The target is an AMP-binding protein from Vibrio, possibly a single domain of it.

Target sequence: MNQPKINSTAGCALPPPNEMILKWAAERPNEVYLKQIINRQFVEFTYAEVADQALKLVSALRGLGIQPGDKVALVSKNCAEWFICDLAMMLGDYVSVPIFPTAGADTIEYCVTHSESKALIGGKLDDPAATQQVIDAMPELIGIALPYDSAPHCQYQFNALI

The starting design is a 67-residue minibinder: REVDIFDLEDFVIGKEPDHITVALDDSYEILDIYKEDGIWKILFEDEDGREFLINYTDKEQRLYELN

The predicted pose of the binder on its target:
Amino acid sequence: MNQPKINSTAGCALPPPNEMILKWAAERPNEVYLKQIINRQFVEFTYAEVADQALKLVSALRGLGIQPGDKVALVSKNCAEWFICDLAMMLGDYVSVPIFPTAGADTIEYCVTHSESKALIGGKLDDPAATQQVIDAMPELIGIALPYDSAPHCQYQFNALI
Amino acid sequence: REVDIFDLEDFVIGKEPDHITVALDDSYEILDIYKEDGIWKILFEDEDGREFLINYTDKEQRLYELN
Repeated sequence: MNQPKINSTAGCALPPPNEMILKWAAERPNEVYLKQIINRQFVEFTYAEVADQALKLVSALRGLGIQPGDKVALVSKNCAEWFICDLAMMLGDYVSVPIFPTAGADTIEYCVTHSESKALIGGKLDDPAATQQVIDAMPELIGIALPYDSAPHCQYQFNALI
Repeated sequence: REVDIFDLEDFVIGKEPDHITVALDDSYEILDIYKEDGIWKILFEDEDGREFLINYTDKEQRLYELN
């Protein structure tokens, strides 16, 4: 039935969210959509929770001056918040620019510069040093950290924006 | 044999009515995802070629190492 699919190596290997997530949030709000393992426990997100967080992120990005058509880089291993960010990009008409979580600083900086990304979301990373270097070097780039100790230090925190 | 599912790193599942999305740490390779008797089955292998199977339902998630 389904494609075998990969992990964080591709950065965007998972199918992107689509409008069906909003439909299911209305029809089955309390059903678990995303489930992940954190600190040896399942952490679950219902359809309603994912939709709510995604819509709040859309509004927060707009409030930071990010407009429809603007690009937002994502540098993270797979996590539930990555899915939420990707859904927010679709819902807000932002353009997601996924970058491999293992990319070096030169590659990250090239991708951000070439795409003209307005923001970078840095998430779950084995080593945030490369991503941190880019954030520190580009003060006009809006930095947003996903809620992981391994995330780079950023001006904004995902959990404060949703 | 059953092994501890909480030993998996970077494990994320997105379950939709007709589809399941599975993400694992990049040290694993997903070999197949299919549904059998109402149970989603995720077959994958580690860098050493050891094969594993996840049985996934809304109520129960179990991991097995295959011989």

The site centers on a target strand running from Tyr33 to Ile37, which pairs with the binder's first strand. Around it lie the target's aromatic Trp24, Phe42 and Phe83 and its positively charged Arg40, Lys77 and Lys124.

All structures and binding outcomes here are computed, and none is measured. Each trial changes the binder, starting from the best design so far, called the template. Only a variant that beats the template is carried forward.

## Trial 1

Binder Lys15 makes backbone hydrogen bonds to target Tyr33 and Tyr47, Glu16 rests against target Trp24 and Tyr33, Asp18 has no steady contact, and Asp25 forms a salt bridge with target Lys77. How would p.Lys15Phe, p.Glu16Asp, p.Asp18Val and p.Asp25Phe affect target engagement?

Prediction: Probably much weaker engagement. The binder shifts, and although Phe15 keeps the backbone bonds, the shorter Asp16 loses target Tyr33. Phe25 meets target Lys77 without pairing with its charge, one plausible cost among several.

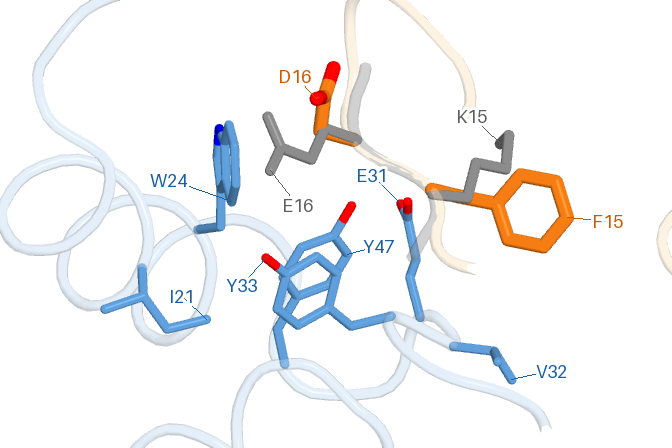
Binder p.Lys15Phe and p.Glu16Asp near target Trp24, Tyr33 and Tyr47, with old side chains gray, new ones orange and target residues blue. These views use one predicted model apiece and draw its polar contacts as dashes; the text counts only contacts that most of the models share.

## Trial 2

Binder Phe6 nestles among target Ile37, Arg40, Gln41 and Phe42, while Leu8 grazes target Ile37. Would a variant with p.Phe6Ile and p.Leu8Gly lose grip?

Prediction: Yes, its grip would loosen greatly. No reliable binding arrangement emerges. Removing the ring may leave that patch poorly filled, and glycine may make the loop too flexible.

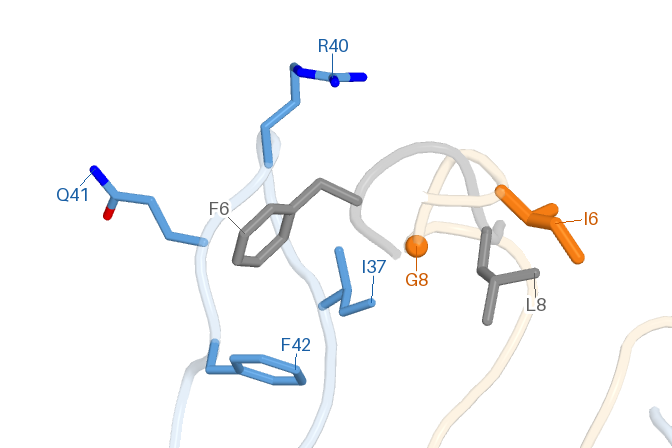
Binder p.Phe6Ile and p.Leu8Gly, overlaid on the template's pose, near target Ile37, Arg40 and Phe42.

## Trial 3

Binder His19, in the second strand, has no steady contact, and Leu24 brushes target Asn78. Is the variant with p.His19Gly and p.Leu24Lys worse at binding than the template?

Prediction: No, they're comparable. The binder shifts, and Lys24 touches target Ser8 and bonds to Asn78 through its backbone. Binder Phe11 loses target Ile37, so gains and losses may cancel.

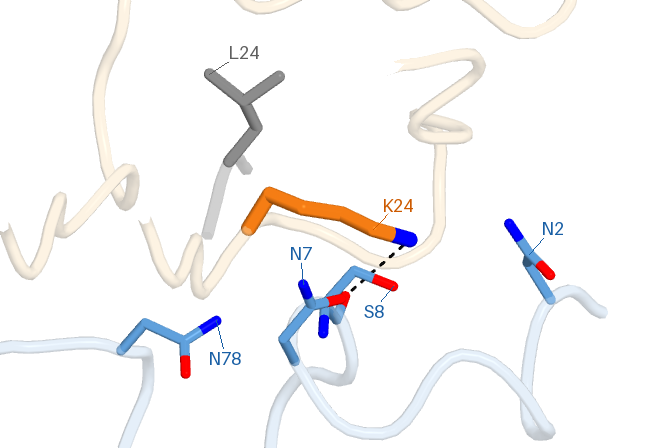
Binder p.Leu24Lys near target Asn7, Ser8 and Asn78.

## Trial 4

Binder Leu8 grazes target Ile37, and Ser27 sits in a loop without steady contact. Do p.Leu8Ile and p.Ser27Thr make a weaker or stronger partner?

Prediction: Weaker, it appears. Ile8 and Thr27 touch as little as their predecessors, so contacts do not explain this. Both branch close to the backbone, which might strain their loops.

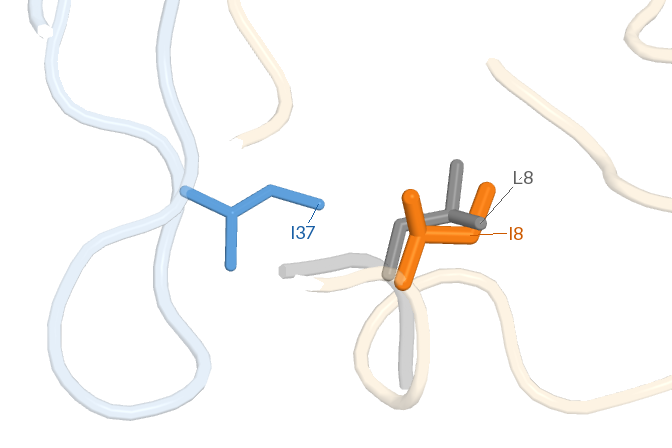
Binder p.Leu8Ile beside target Ile37.

## Trial 5

Neither binder His19 nor Glu29, in the second and third strands, holds a steady contact. What would p.His19Arg and p.Glu29Gln do to engagement?

Prediction: Probably stronger engagement, and this variant becomes the template. Arg19 lies against target Ile6 and Leu14, while Gln29 stays free. The binder shifts, and its Glu16 gains a hydrogen bond to target Trp24. Arginine's long reach may help, though the two changes cannot be separated.

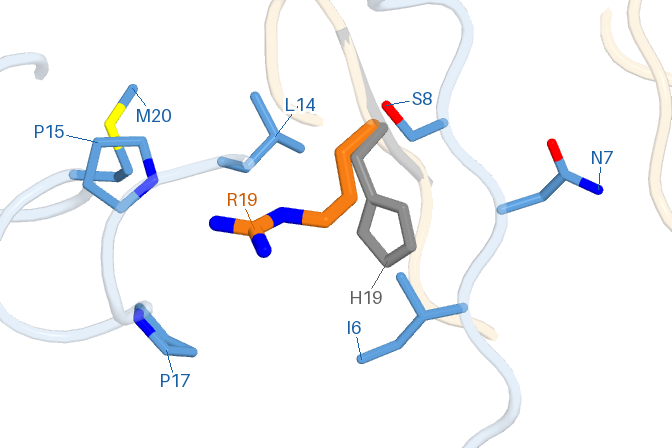
Binder p.His19Arg near target Ile6 and Leu14.

## Trial 6

Binder Ile13 pairs backbones with target Lys35 and leans on it, while Lys15 bonds to target Tyr33 and Tyr47. Would p.Ile13Phe with p.Lys15His cost grip?

Prediction: Yes, its grip would loosen. Both positions keep their contacts, but binder Phe11 loses target Ile37 and Phe42. A bulky ring at 13 may disturb the neighboring strand pairing.

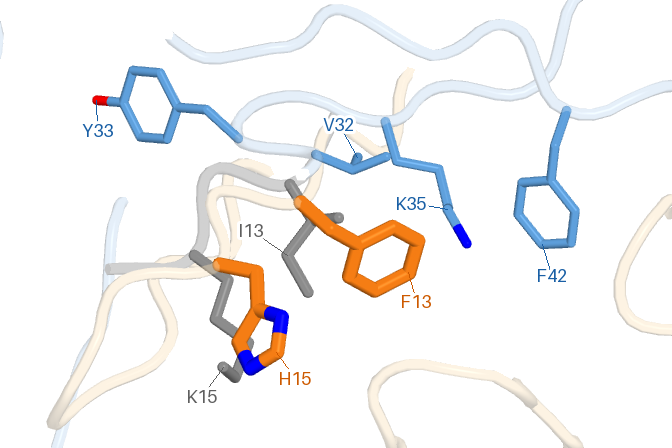
Binder p.Ile13Phe and p.Lys15His near target Tyr33, Lys35 and Phe42.

## Trial 7

Binder Phe6 fills the patch formed by target Ile37, Arg40, Gln41 and Phe42, with Leu8 at the edge of Ile37. Does a variant with p.Phe6His and p.Leu8Lys bind worse than the template?

Prediction: Yes, far worse. The binder shifts, His6 loses target Ile37, and binder Phe11 loses target Ile37 and Phe42. Lys8 remains peripheral. These more polar residues probably unsettle a hydrophobic cluster.

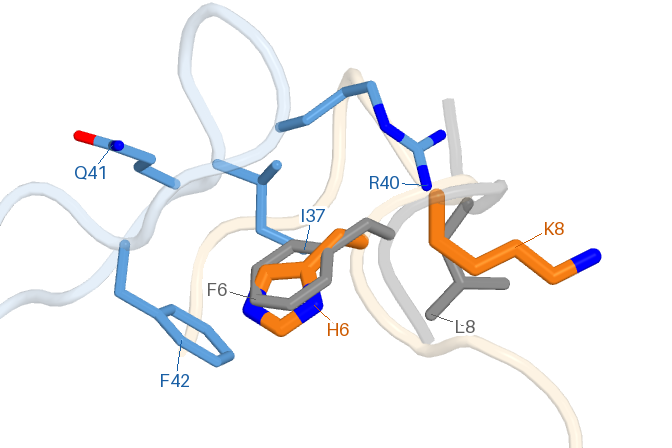
Binder p.Phe6His and p.Leu8Lys near target Ile37, Arg40 and Phe42.

## Trial 8

Binder Ile13 bonds to and leans on target Lys35, and Gly14 skims target Tyr33 and Leu34. Is the variant with p.Ile13Val and p.Gly14Ala a weaker or stronger partner?

Prediction: Stronger, it appears, so it becomes the template. Val13 keeps the backbone bond while giving up the packing, and Ala14 settles against target Tyr33 and Phe83. The added methyl plausibly fills a small gap between those rings, though valine may also contribute.

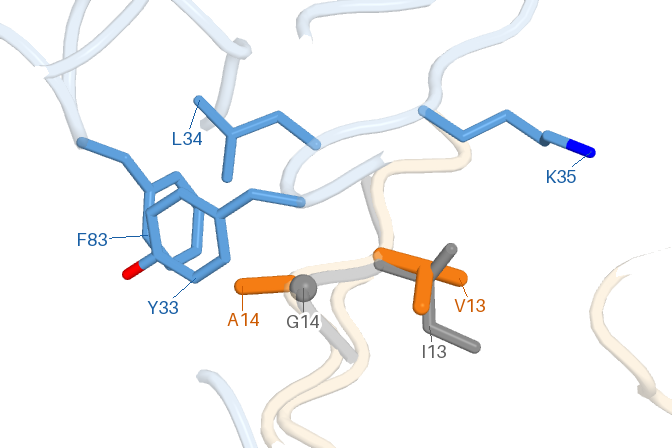
Binder p.Ile13Val and p.Gly14Ala near target Tyr33, Lys35 and Phe83.

## Trial 9

Binder Leu8 brushes target Ile37, and Asp32, in the third strand, has no steady contact. How would engagement respond to p.Leu8Tyr and p.Asp32Tyr?

Prediction: Probably much weaker engagement. Tyr8 gains nothing, while Tyr32 reaches target Pro4 and Ile6. Binder Ile20 and Ile33 lose target Asn7, and binder Phe11 loses target Phe42, so the added rings may displace more useful contacts.

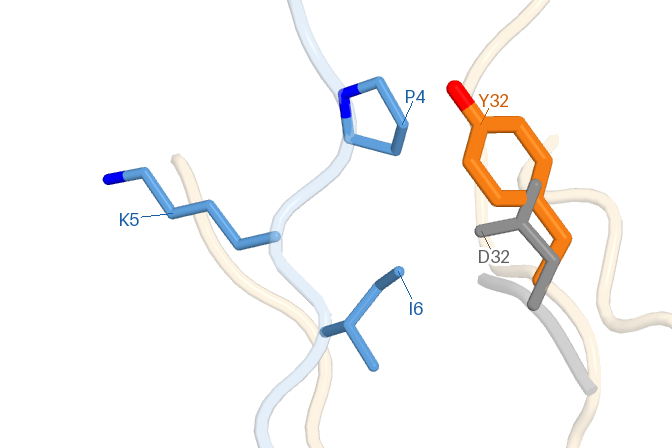
Binder p.Asp32Tyr near target Pro4, Lys5 and Ile6.

## Trial 10

Binder Lys15 bonds through its backbone to target Tyr33 and Tyr47, while Asn55 has no steady contact. Would p.Lys15His with p.Asn55His loosen the grip?

Prediction: No, its grip stays about the same. His15 adds a side-chain hydrogen bond to the backbone of target Tyr33 and touches target Lys35, while His55 stays free. Binder Glu16 loses target Tyr33 and binder Thr21 loses target Phe83, perhaps offsetting the gain.

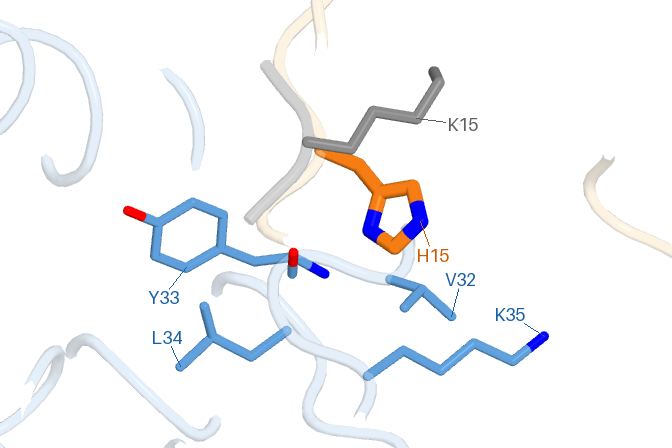
Binder p.Lys15His near target Tyr33 and Lys35.

## Trial 11

Binder Asp26 grazes target Asn2, and Ile33 lies against target Lys5 and Asn7, with a backbone bond to the latter. Is the variant with p.Asp26Ser and p.Ile33Tyr a worse binder than the template?

Prediction: Yes, worse. Ser26 has no steady contact. Tyr33 of the binder spreads over target Ile6, Asn7 and Ser8 and bonds to the backbone of Thr9, but loses the bond to Asn7. Broader contact with this probably flexible segment need not mean a better fit.

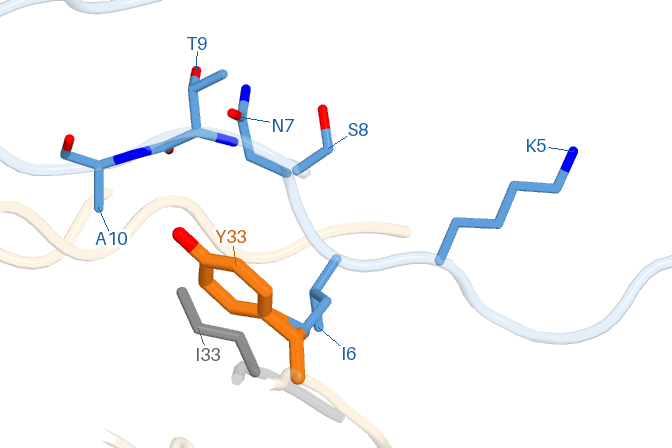
Binder p.Ile33Tyr along target Lys5 to Ala10.

## Trial 12

Binder Lys15 holds target Tyr33 and Tyr47 by backbone bonds, and Asp32 makes no lasting contact. Do p.Lys15His and p.Asp32Asn give a weaker or stronger partner?

Prediction: Apparently neither. The binder shifts, His15 again adds a bond to target Tyr33, and Asn32 stays free. Histidine seems well tolerated at 15, which points toward Phe13 as the liability in trial 6.

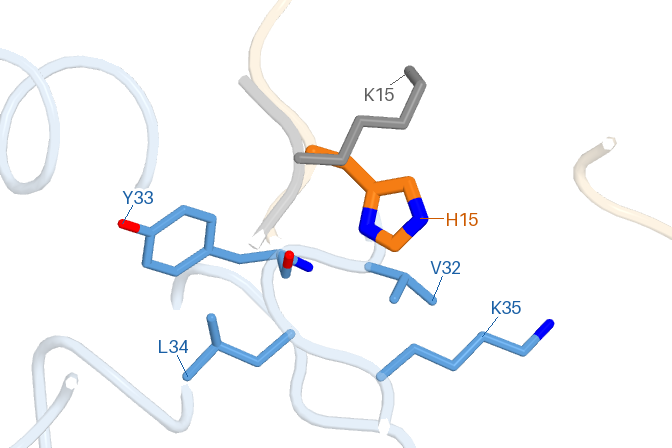
Binder p.Lys15His beside target Val32, Tyr33 and Lys35.

## Trial 13

Binder Ile5 touches target Phe42, Ala14 meets target Tyr33 and Phe83, Pro17 rests on target Trp24, and Asp26 skims target Asn2. What follows for engagement from p.Ile5Met, p.Ala14Gly, p.Pro17Ala and p.Asp26Ser?

Prediction: Probably much weaker engagement. Met5 adds target Ile37, but Gly14 loses its aromatic packing, Ala17 leaves target Trp24, and Ser26 is free. Lost packing at 14 and 17 is a likely cause, though neither is tested alone.

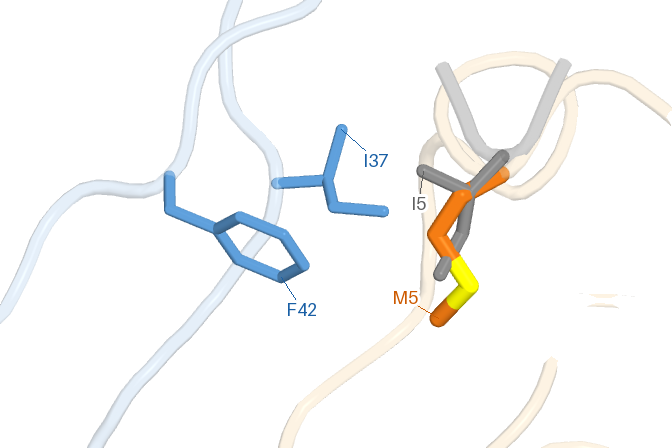
Binder p.Ile5Met near target Ile37 and Phe42.

## Trial 14

Binder Phe6 sits among target Ile37, Arg40, Gln41 and Phe42, and Pro17 rests on target Trp24. Binder Val13 and Gln61 both bond to target Lys35, with Gln61 also touching Phe42. Would p.Phe6Leu, p.Val13Ile, p.Pro17Gly and p.Gln61Glu loosen the grip?

Prediction: Yes, it would loosen. In a shifted pose, Ile13 leans on target Lys35 and Glu61 forms a salt bridge with it. However, Leu6 loses target Gln41 and the backbone bond to Arg40, and Gly17 only skims target Trp24. The new charge pair seemingly cannot compensate.

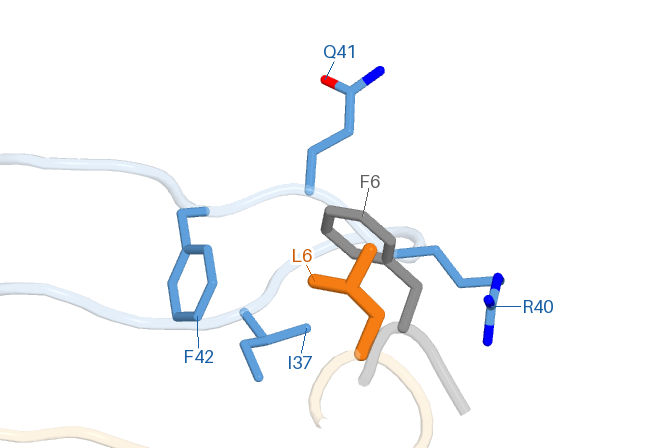
Binder p.Phe6Leu near target Ile37, Arg40, Gln41 and Phe42.

## Trial 15

Binder Pro17 lies against target Trp24, and Tyr28, in a loop, has no steady contact. Do p.Pro17Ile and p.Tyr28Leu bind worse than the template?

Prediction: Yes, far worse. Ile17 touches target Trp24 and Arg28, but the binder shifts and its Glu16 loses Trp24. Leu28 stays free. Proline may matter for shaping the turn after the strand, although the change at 28 could also affect the binder's fold.

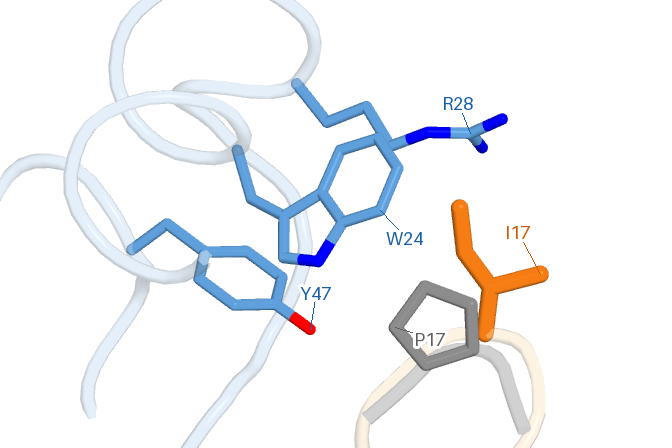
Binder p.Pro17Ile near target Trp24, Arg28 and Tyr47.

## Trial 16

Binder Arg1 and Phe52 have no steady contact, Lys15 bonds to target Tyr33 and Tyr47, and Asp58 grazes target Lys35. Do p.Arg1Gly, p.Lys15His, p.Phe52Tyr and p.Asp58Leu make a weaker or stronger partner?

Prediction: Stronger, it appears, and this becomes the template. His15 adds its bond to target Tyr33, while Leu58 meets target Val32 and bonds through its backbone to Lys35. Since His15 brings no gain in trials 10 and 12, the hydrophobic contact at 58 is an attractive explanation. Gly1 and Tyr52 stay free but cannot be ruled out.

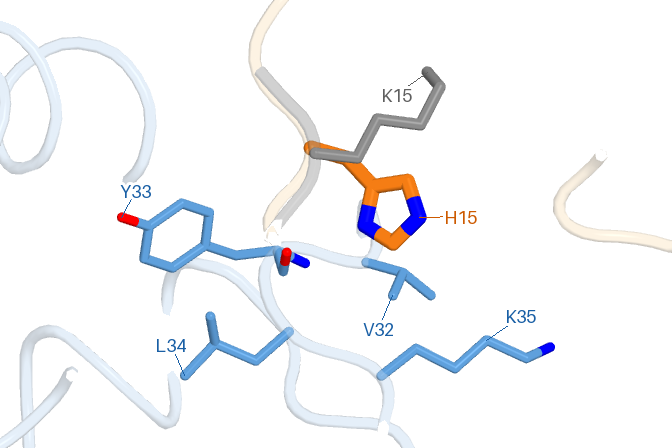
Binder p.Lys15His near target Val32, Tyr33 and Lys35.

## Trial 17

Binder Asp10 forms salt bridges with target Lys77 and Lys124, Val13 pairs with target Lys35, Glu16 meets target Asn18 and Trp24, and Gln29 is free. How would p.Asp10Asn, p.Val13Ser, p.Glu16Arg and p.Gln29Tyr affect engagement?

Prediction: Probably much weaker engagement, and the complex has no dependable arrangement. Asparagine cannot form the salt bridges, serine favors strands less than valine, and arginine reverses a charge. Any of these could contribute.

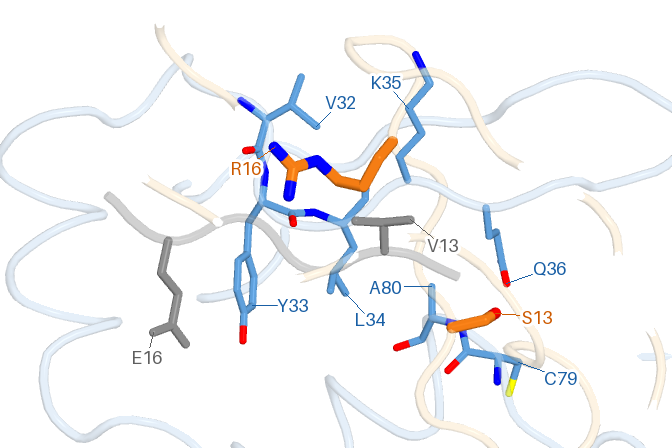
Binder p.Glu16Arg and p.Val13Ser, overlaid on the template's pose, near target Tyr33, Lys35 and Gln36.

## Trial 18

Binder His15 bonds to target Tyr33 and Tyr47, Arg19 brushes target Asn18, Thr21 brushes target Asn7, and Leu58 holds target Val32 and Lys35. Would p.His15Lys, p.Arg19His, p.Thr21Ser and p.Leu58Asp lose grip?

Prediction: Yes, the grip would loosen. The binder shifts, His19 bonds to target Ser8 and Ala10, and Ser21 touches target Leu14 and Pro15. Lys15 loses the side-chain bond, Asp58 loses target Val32, and binder Val12 leaves target Phe83. Peripheral gains probably cannot replace these central contacts.

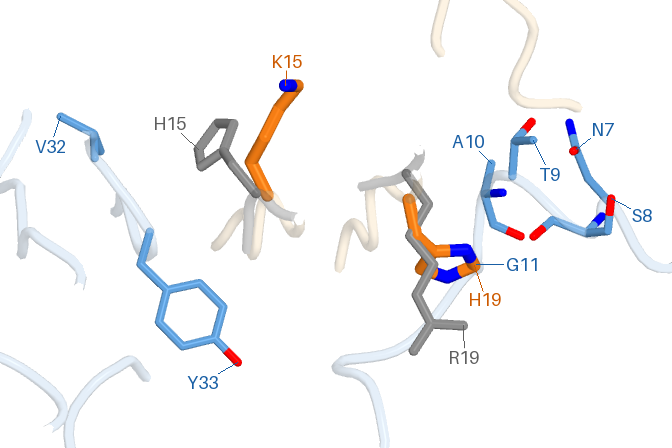
Binder p.His15Lys and p.Arg19His near target Ser8, Ala10 and Tyr33.

## Trial 19

Binder Phe11 pairs backbones with target Ile37 and lies against Ile37 and Phe42, while binder Ile33 grazes target Lys5. Is the variant with p.Phe11Lys and p.Ile33Ala worse at binding than the template?

Prediction: Yes, far worse, with no credible docking. A charged lysine probably suits this hydrophobic patch poorly, and the smaller Ala33 may weaken the binder's own fold.

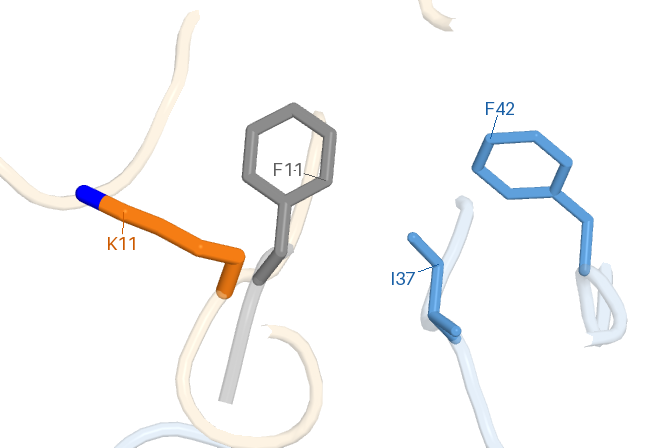
Binder p.Phe11Lys beside target Ile37 and Phe42.

## What does this target want from a binder?

The best design comes from trial 16 and is predicted to bind far better than the start, with a confidently modelled interface. It carries p.Arg1Gly, p.Ile13Val, p.Gly14Ala, p.Lys15His, p.His19Arg, p.Glu29Gln, p.Phe52Tyr and p.Asp58Leu.

Final sequence: GEVDIFDLEDFVVAHEPDRITVALDDSYQILDIYKEDGIWKILFEDEDGREYLINYTLKEQRLYELN

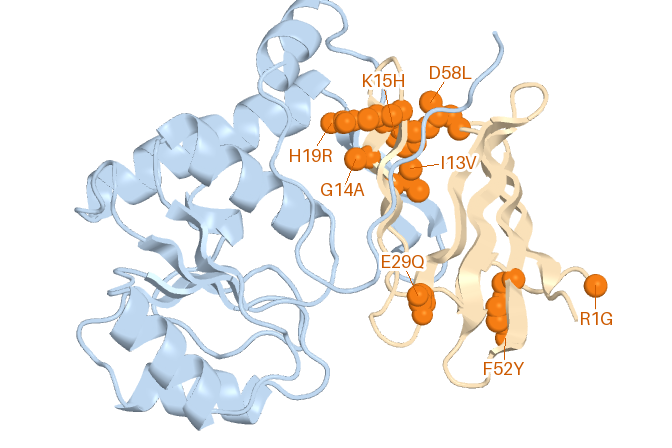
The final complex, with the target pale blue, the binder pale orange and side chains that differ from the start as orange spheres.

The predictions favor a binder whose residues 11 to 15 pair with the target strand from Tyr33 to Ile37. Along that stretch they favor compact side chains: Val12 and Ala14 against target Phe83, and valine at 13. Position 15 accepts lysine or histidine, consistent with bonds made mainly by its backbone.

At one end, the predictions favor binder Phe6 and Phe11 over target Ile37 and Phe42. At the other, they favor binder Glu16 and Pro17 against target Trp24, with Leu58 on target Val32. Acidic binder residues complete the modelled interface: Asp4 and Asp7 face target Arg40, Asp10 and Asp25 face Lys77, and Asp10 also reaches Lys124.

The predictions disfavor replacing the binder's Phe6, Phe11 or Pro17, removing the charge at 10 or 25, and placing a ring at 13. Every variant that replaces binder Leu8 also fares worse, despite its slight contact. Because the changes come in groups, these preferences are inferences, and extra contacts with the target's N-terminal segment are no dependable guide to better predicted binding.